# A nanobody against a mixed charged and nonpolar surface

A binder for this site had to cover nonpolar side chains that lay among charged ones. The target, the cytotoxic translational repressor of a toxin-antitoxin stability system from Mesorhizobium ephedrae, presented leucine and methionine beside lysine and arginine on a helix, with a strand nearby.

Target sequence: MKEIAYSKAALKALMRMPANTAALIRSKIEQYAREPETLANNVKTLAGMDGVLRLRVGDWRVVFTETGDVVAIIRVAPRGGAYE

Starting nanobody: EVQLQASGGGLVQAGGSLRLSCAASGRTDNLAVMAWFRQAPGKEREFVTAIFLNDGDTSYTDSVKGRFTISRDNAKNTVYLEMNSLKPEDTAVYYCATIRLTSGSGRGSGTMHTYWGQGTQVTVSS

The two are predicted to dock like this:
């Protein structure tokens, strides 16, 4: 299971959303770090951004990088808002 | 297993000031953030402000910038919310919250836990 690191931006976003939504997003991030193959259909590389991935959780997108044993959570944003 | 105690609420006239405090106890290792939220009657709980405990960086919702200040006392795992120039729209139950990040039982694991305190009522009369 890979280590998870949260950016300040990701923590700010998780604090600002409804608690049940934040809990679901956290559980999916942890699932990915443990068993990435179970979420393969929800993960894509961001266009034009080598090494940057996004995980889909309902209407939300988790932007992250994955290097060695670390899943680094960069941003959590609603659909359409995550890629700048 | 983190307990949060919020205090300092009360009734104040518009333009007045209050200072809230939130003390964390229990398993306070690896607290990453301490934050204030508020919930007005009939509305959803909303983010007010947060402080990152590692470096003291702060974040504020737009409606309180310039009026509210969050600060911390690292020796006591306590944060304060100084509220100035209070408006009737600030009337709400104020909740403190914290995010604790645990290290996992090995490489590549970690768990994020959010803990909530009981609220303290702030009422701003016109």
């Amino acid at each position: 299971m890979k280590e998870i690191a949260y950016s300040k931006a990701a923590l700010k976003a998780l604090m600002r959303m409804p608690a049940n939504t934040a809990a679901l997003i956290r559980s999916k991030i942890e699932q990915y770090a443990r068993e990435p193959e179970t979420l393969a259909n929800n993960v894509k590389t961001l266009a034009g951004m080598d090494g940057v991935l996004r995980l889909r959780v309902g209407d939300w997108r988790v932007v992250f990088t994955e290097t060695g044993d670390v899943v680094a959570i960069i941003r959590v944003a609603p659909r359409g808002g995550a890629y700048e | 297993e983190v307990q949060l105690q919020a205090s300092g609420g009360g009734l104040v006239q518009a333009g007045g000031s209050l200072r809230l405090s939130c003390a964390a106890s229990g398993r306070t290792d690896n607290l990453a953030v301490m934050a204030w939220f508020r919930q007005a009657p009939g509305k959803e709980r909303e983010f007010v402000t947060a402080i990152f405990l590692n470096d003291g960086d702060t974040s504020y919702t737009d409606s309180v910038k310039g009026r509210f200040t969050i600060s911390r006392d690292n020796a006591k795992n306590t944060v304060y919310l100084e509220m100035n120039s209070l408006k009737p729209e600030d009337t709400a139950v104020y909740y403190c919250a914290t995010i604790r990040l645990t290290s996992g039982s090995g490489r590549g694991s970690g768990t994020m836990h959010t803990y909530w305190g009981q609220g303290t009522q702030v009422t701003v009369s016109s």

All structures were computer models, and all outcomes were predicted from them rather than measured. Residues are numbered sequentially along each chain, not by an antibody scheme.

Initially, binder V33, F37, F47, A50 and I99 surrounded target M15, while binder D55 and D57 formed salt bridges with target K8. Each mutant carried several swaps in the nanobody and was compared with the baseline, the best design up to that point.

## The basic helix and the CDR3 loop

Swapping D to N at position 55, S to R at 59 and G to S at 108 made predicted affinity far lower. No reliable pose emerged. Plausibly, losing the charge paired with target K8 while adding a positive one near target K12 and R16 suited this basic helix poorly.

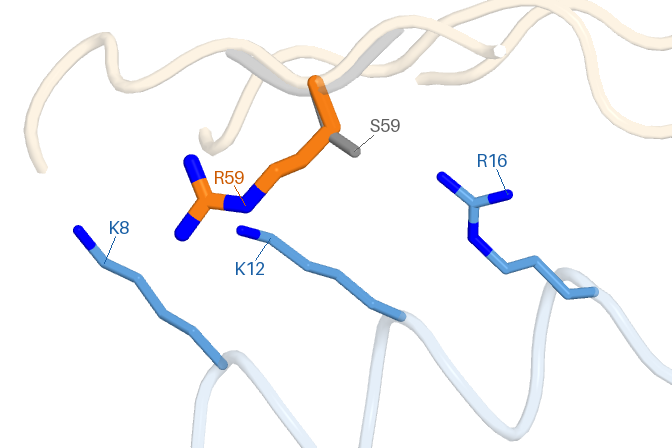
S to R at 59, overlaid on the earlier pose near target K8, K12 and R16, with the old side chain gray, the new orange and target residues blue. The close-ups each come from a single predicted structure, whose polar contacts are dashed; the description keeps to bonds found in a majority of the models.

With G to Y at position 108, M to L at 112 and T to Y at 114, the modelled interaction got stronger, and this mutant became the baseline. Where glycine had grazed target M1, Y108 lay against target Y6, K8 and L11 and hydrogen-bonded to Y6, backbone to backbone. Binder L112 gave up target L14, while Y114 settled against target R26. Better anchoring of CDR3 along the strand may explain the gain.

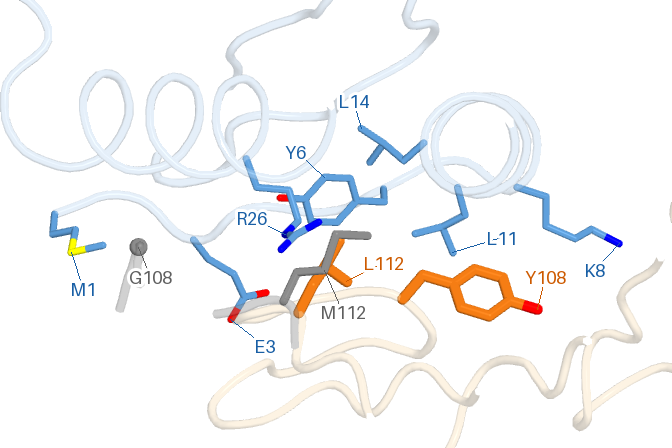
M to L at 112 and G to Y at 108, with target E3, Y6, K8, L11 and R26.

The next mutant, S to N at position 103, Y to F at 108 and Y to T at 114, was predicted to bind better and was carried forward. F108 kept the backbone bond and target L11, and binder S109 gained a hydrogen bond to target E3. N103 only brushed E3, and T114 let go of target R26, so neither tyrosine seemed essential.

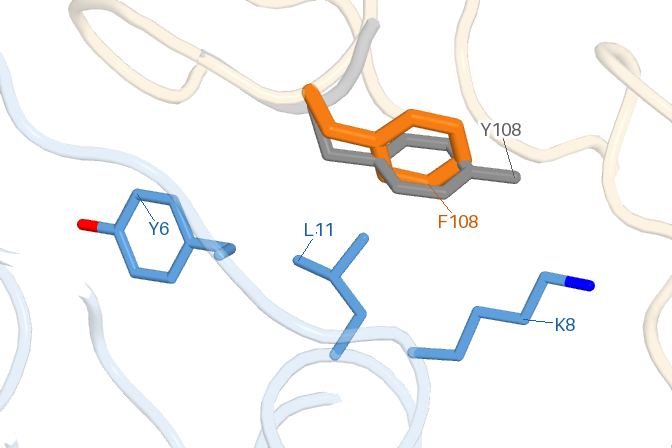
Y to F at 108, with target Y6, K8 and L11.

## Around target L11

F to T at position 52 with L to F at 112 ranked far worse. F52 had spanned target K8, L11 and K12, whereas threonine reached only K8. Although F112 added target L11 and L14, binder F47 and A50 lost target M15, suggesting a loosened hold on the helix.

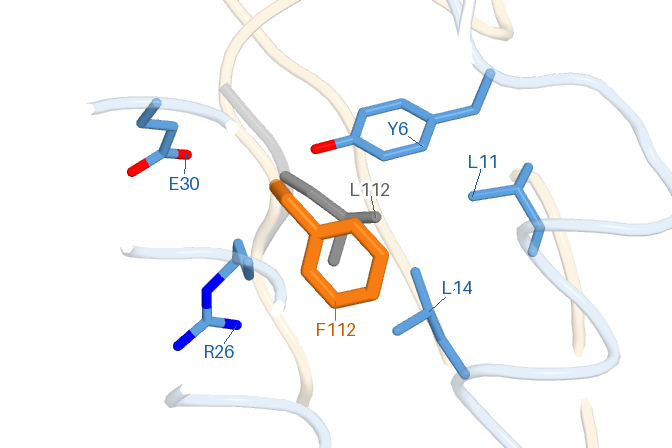
L to F at 112, with target Y6, L11, L14, R26 and E30.

Combining F to W at position 52, I to D at 99 and G to N at 110 was computed to be highly unfavorable. The pose was uncertain, but aspartate would put a charge where I99 had covered the nonpolar target M15. Asparagine might also have disturbed G110's backbone bond to target I4.

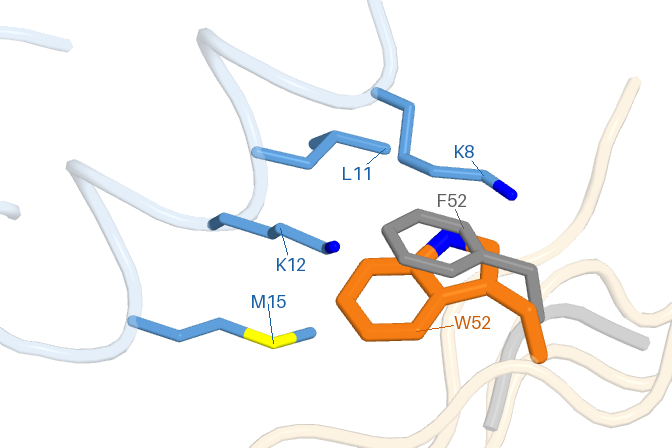
F to W at 52, with target K8, L11, K12 and M15.

Predicted affinity fell steeply with F to S at position 52 and L to W at 112. No dependable complex was obtained, though serine could hardly have covered target L11 and the flanking lysine stems as the ring had.

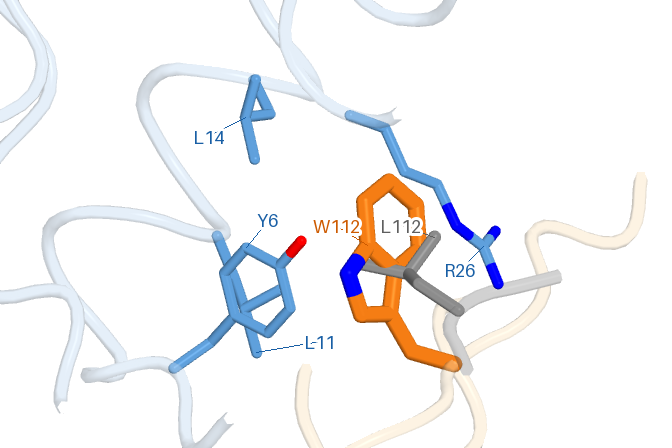
L to W at 112, with target Y6, L11, L14 and R26.

A mutant bearing F to Q at position 52 and T to N at 111 ranked much worse, without a trustworthy pose. Since T111 had only skimmed target E30, the likelier cause was replacing the nonpolar ring over target L11.

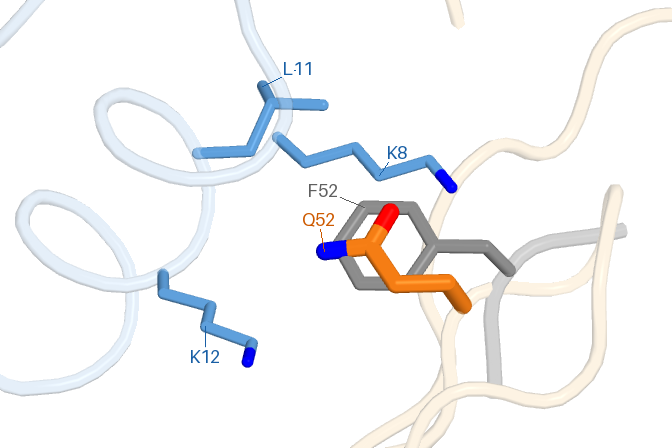
F to Q at 52, with target K8, L11 and K12.

## The strand and the neighboring helices

S to N at position 105, F to V at 108 and T to R at 111 made the modelled interaction much weaker. N105 kept a hydrogen bond to target E3 but lost the backbone one. V108 lost both target L11 and the bond to target Y6. R111 rested against target E30 without a salt bridge, apparently little compensation for a fraying strand contact.

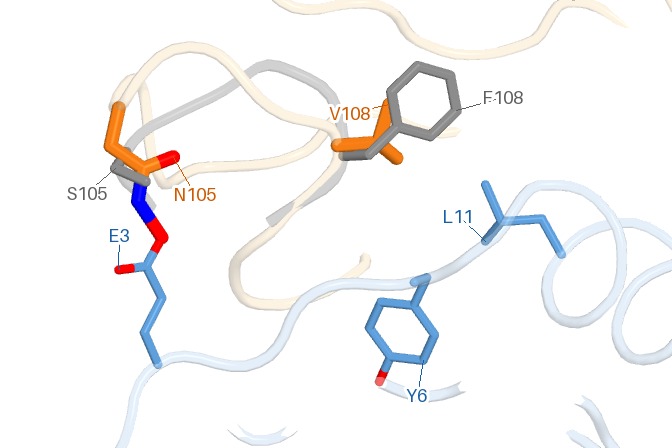
F to V at 108 and S to N at 105, with target E3, Y6 and L11.

Reverting F to G at position 108 and L to M at 112 was predicted to make binding far worse. Methionine retained target Y6 and R26, and glycine retained the backbone bond. The lost contact with target L11 suggested that the ring at 108 mattered beyond backbone pairing.

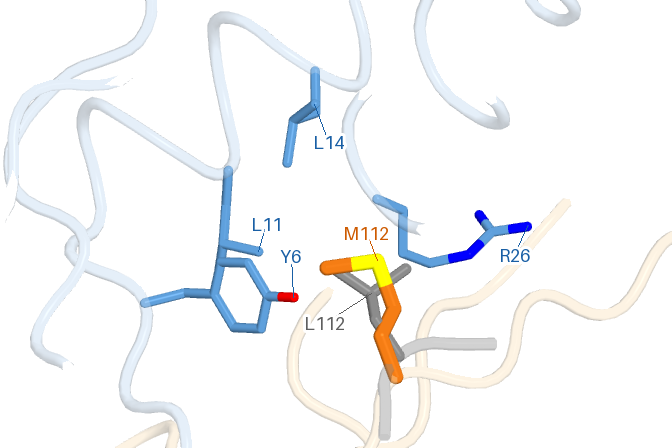
L to M at 112, with target Y6, L11, L14 and R26.

For A to G at position 35, F to W at 52 and D to N at 55, predicted affinity was much lower. Neutral N55 lost the salt bridge to target K8, and W52 missed target K12. Position 35 stayed marginal to target M15, from which binder A50 withdrew. Both charge pairing and packing probably suffered.

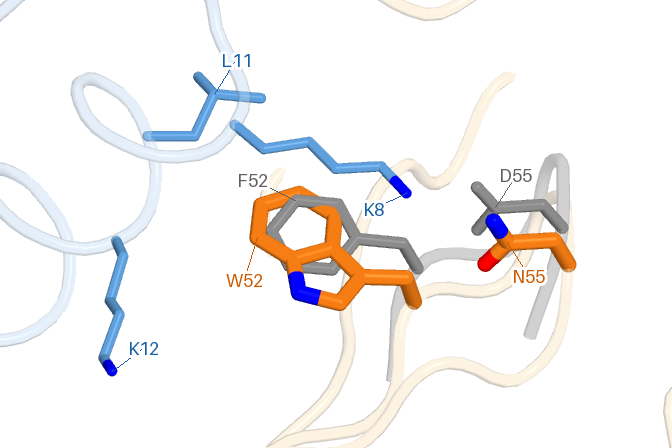
F to W at 52 and D to N at 55, with target K8, L11 and K12.

The swaps F to E at position 52, T to R at 111 and L to Y at 112 were computed to be very unfavorable, with no convincing pose. Glutamate might complement the target's lysines, but would be a poor replacement for a ring against target L11.

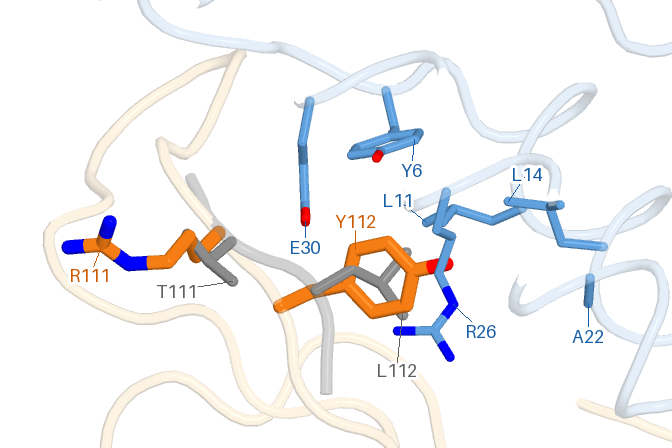
L to Y at 112 and T to R at 111, overlaid on the earlier pose near target Y6, L11, R26 and E30.

A to M at position 50 with F to S at 108 ranked worse. Methionine kept target M15 and reached target K12, but binder F47 lost M15, perhaps through crowding. Serine preserved the backbone bond to target Y6 while leaving target L11.

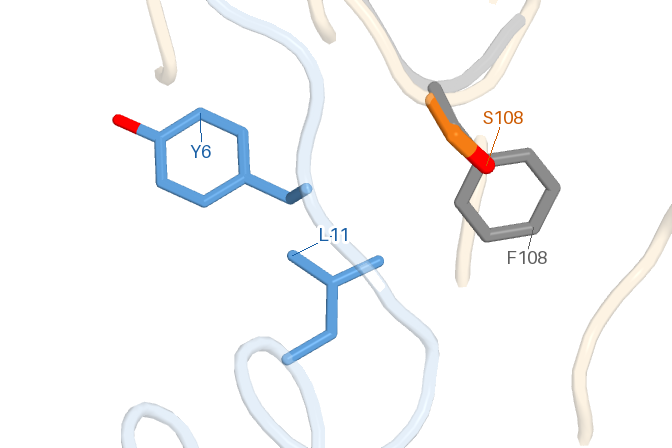
F to S at 108, with target Y6 and L11.

## Charged partners and loop packing

The mutant with D to T at position 57, L to I at 101 and T to R at 111 was predicted to bind much worse. Its pose was unresolved. Threonine could not reproduce the salt bridge to target K8, and isoleucine might have fitted target Y6 differently.

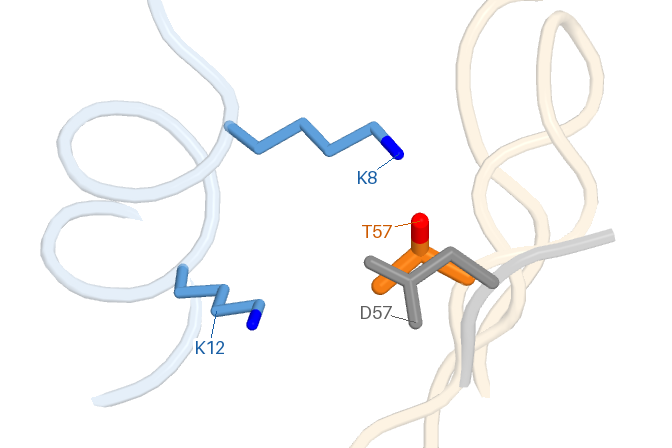
D to T at 57, overlaid on the earlier pose near target K8 and K12.

The modelled interaction weakened sharply with N to S at position 54, G to A at 104 and L to V at 112. The first two lost only glancing contacts, and V112 still met target Y6 and R26. However, binder L101, S105 and S109 lost contacts with target Y6, E3 and A5 respectively, suggesting that the loop had shifted.

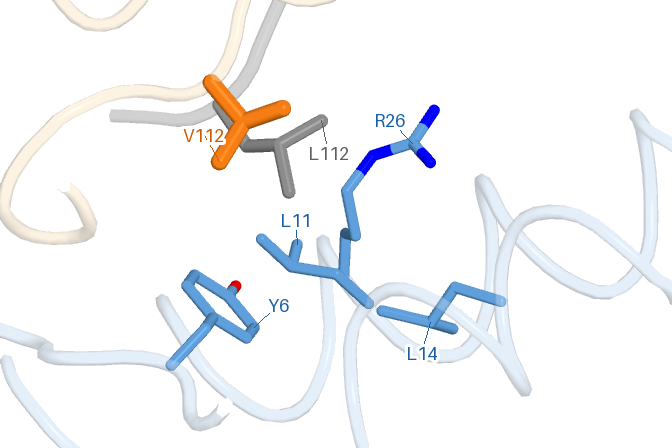
L to V at 112, with target Y6, L11, L14 and R26.

Predicted affinity was higher with S to D at position 59 and T to I at 111, and this pair entered the baseline. Aspartate stayed against target K12 and turned a hydrogen bond with target R16 into a salt bridge. Isoleucine lay against target M1 and E30, where threonine had scarcely reached E30. Either swap could have contributed.

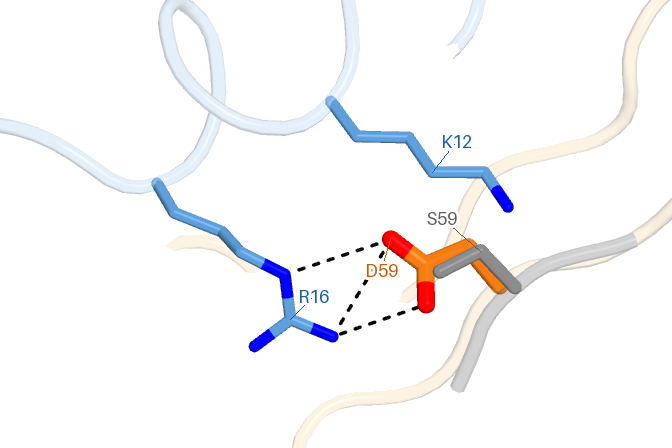
S to D at 59, with target K12 and R16.

A to R at position 35, F to S at 108 and T to E at 114 ranked far worse. E114 gained a salt bridge to target R26, but S108 gave up target L11. R35 pressed against target M15 while binder F37 lost it, so a bulky charge may have disrupted that nonpolar cluster.

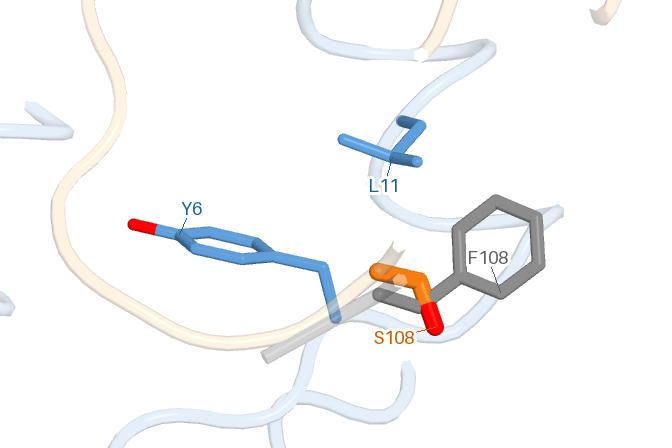
F to S at 108, with target Y6 and L11.

Swapping S to T at position 105, S to A at 109 and G to L at 110 was computed to be strongly unfavorable. Hydrogen bonds to target E3 and I4 vanished, and binder F108 lost target Y6 and L11. Alanine lacked the hydroxyl, and leucine may have prevented a backbone shape that glycine allowed.

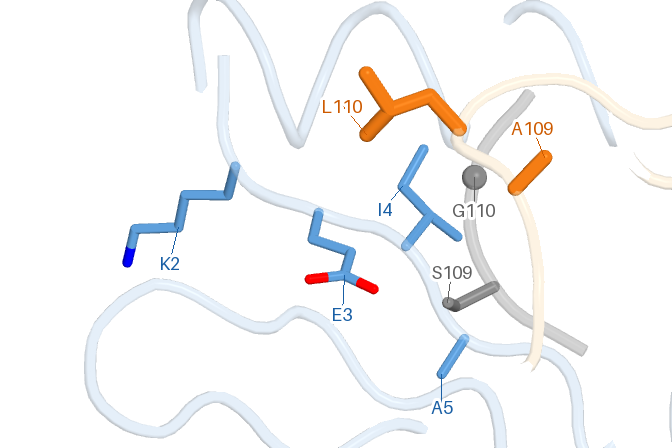
S to A at 109 and G to L at 110, with target K2, E3, I4 and A5.

The mutant with F to W at position 52, I to R at 111 and L to W at 112 was predicted to bind worse. W52 additionally reached target M15, and W112 reached target L11 and L14, but R111 left target M1 and only grazed target E30. Broader contact by the larger rings did not ensure a better fit.

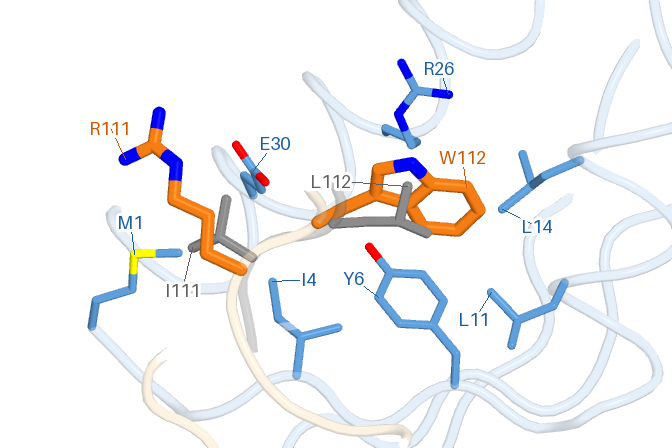
L to W at 112 and I to R at 111, with target M1, Y6, L11, L14, R26 and E30.

## The whole interface

The best design differed from the start by D59, N103, F108, I111 and L112. It ranked far better than the starting nanobody, with a confidently modelled interface.

Final nanobody: EVQLQASGGGLVQAGGSLRLSCAASGRTDNLAVMAWFRQAPGKEREFVTAIFLNDGDTDYTDSVKGRFTISRDNAKNTVYLEMNSLKPEDTAVYYCATIRLTNGSGRFSGILHTYWGQGTQVTVSS

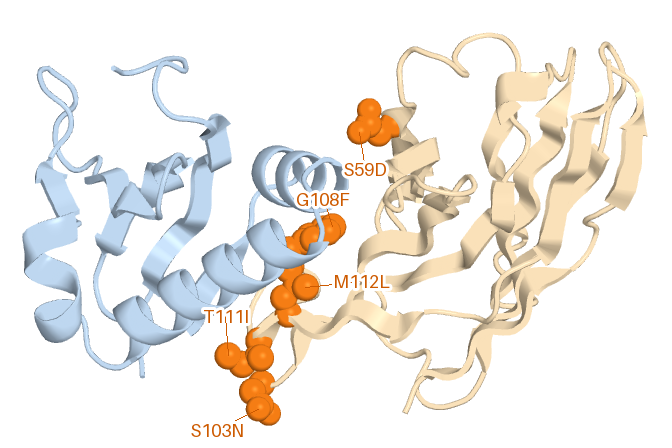
The final complex, with the target pale blue, the binder pale orange and side chains that differ from the start as orange spheres.

Because swaps came in groups, individual preferences remained inferences. The predictions favored a nonpolar cup of binder V33, F37, F47, A50 and I99 around target M15, with F52 and F108 covering target L11. They favored aspartates at 55 and 57 for target K8, and at 59 for target R16.

Along the strand, they favored serines at 105 and 109 bonding to target E3, and the backbones of F108 and G110 pairing with target Y6 and I4. Medium-sized aliphatic side chains suited the adjoining surface: L101 on target Y6, I111 on M1 and E30, and L112 on Y6 and R26.

The predictions argued against losing the acidic groups facing the helix, putting charges beside target M15, replacing either F52 or F108 with a small or polar residue, placing arginine at 111, or adding bulk at 110 or 112.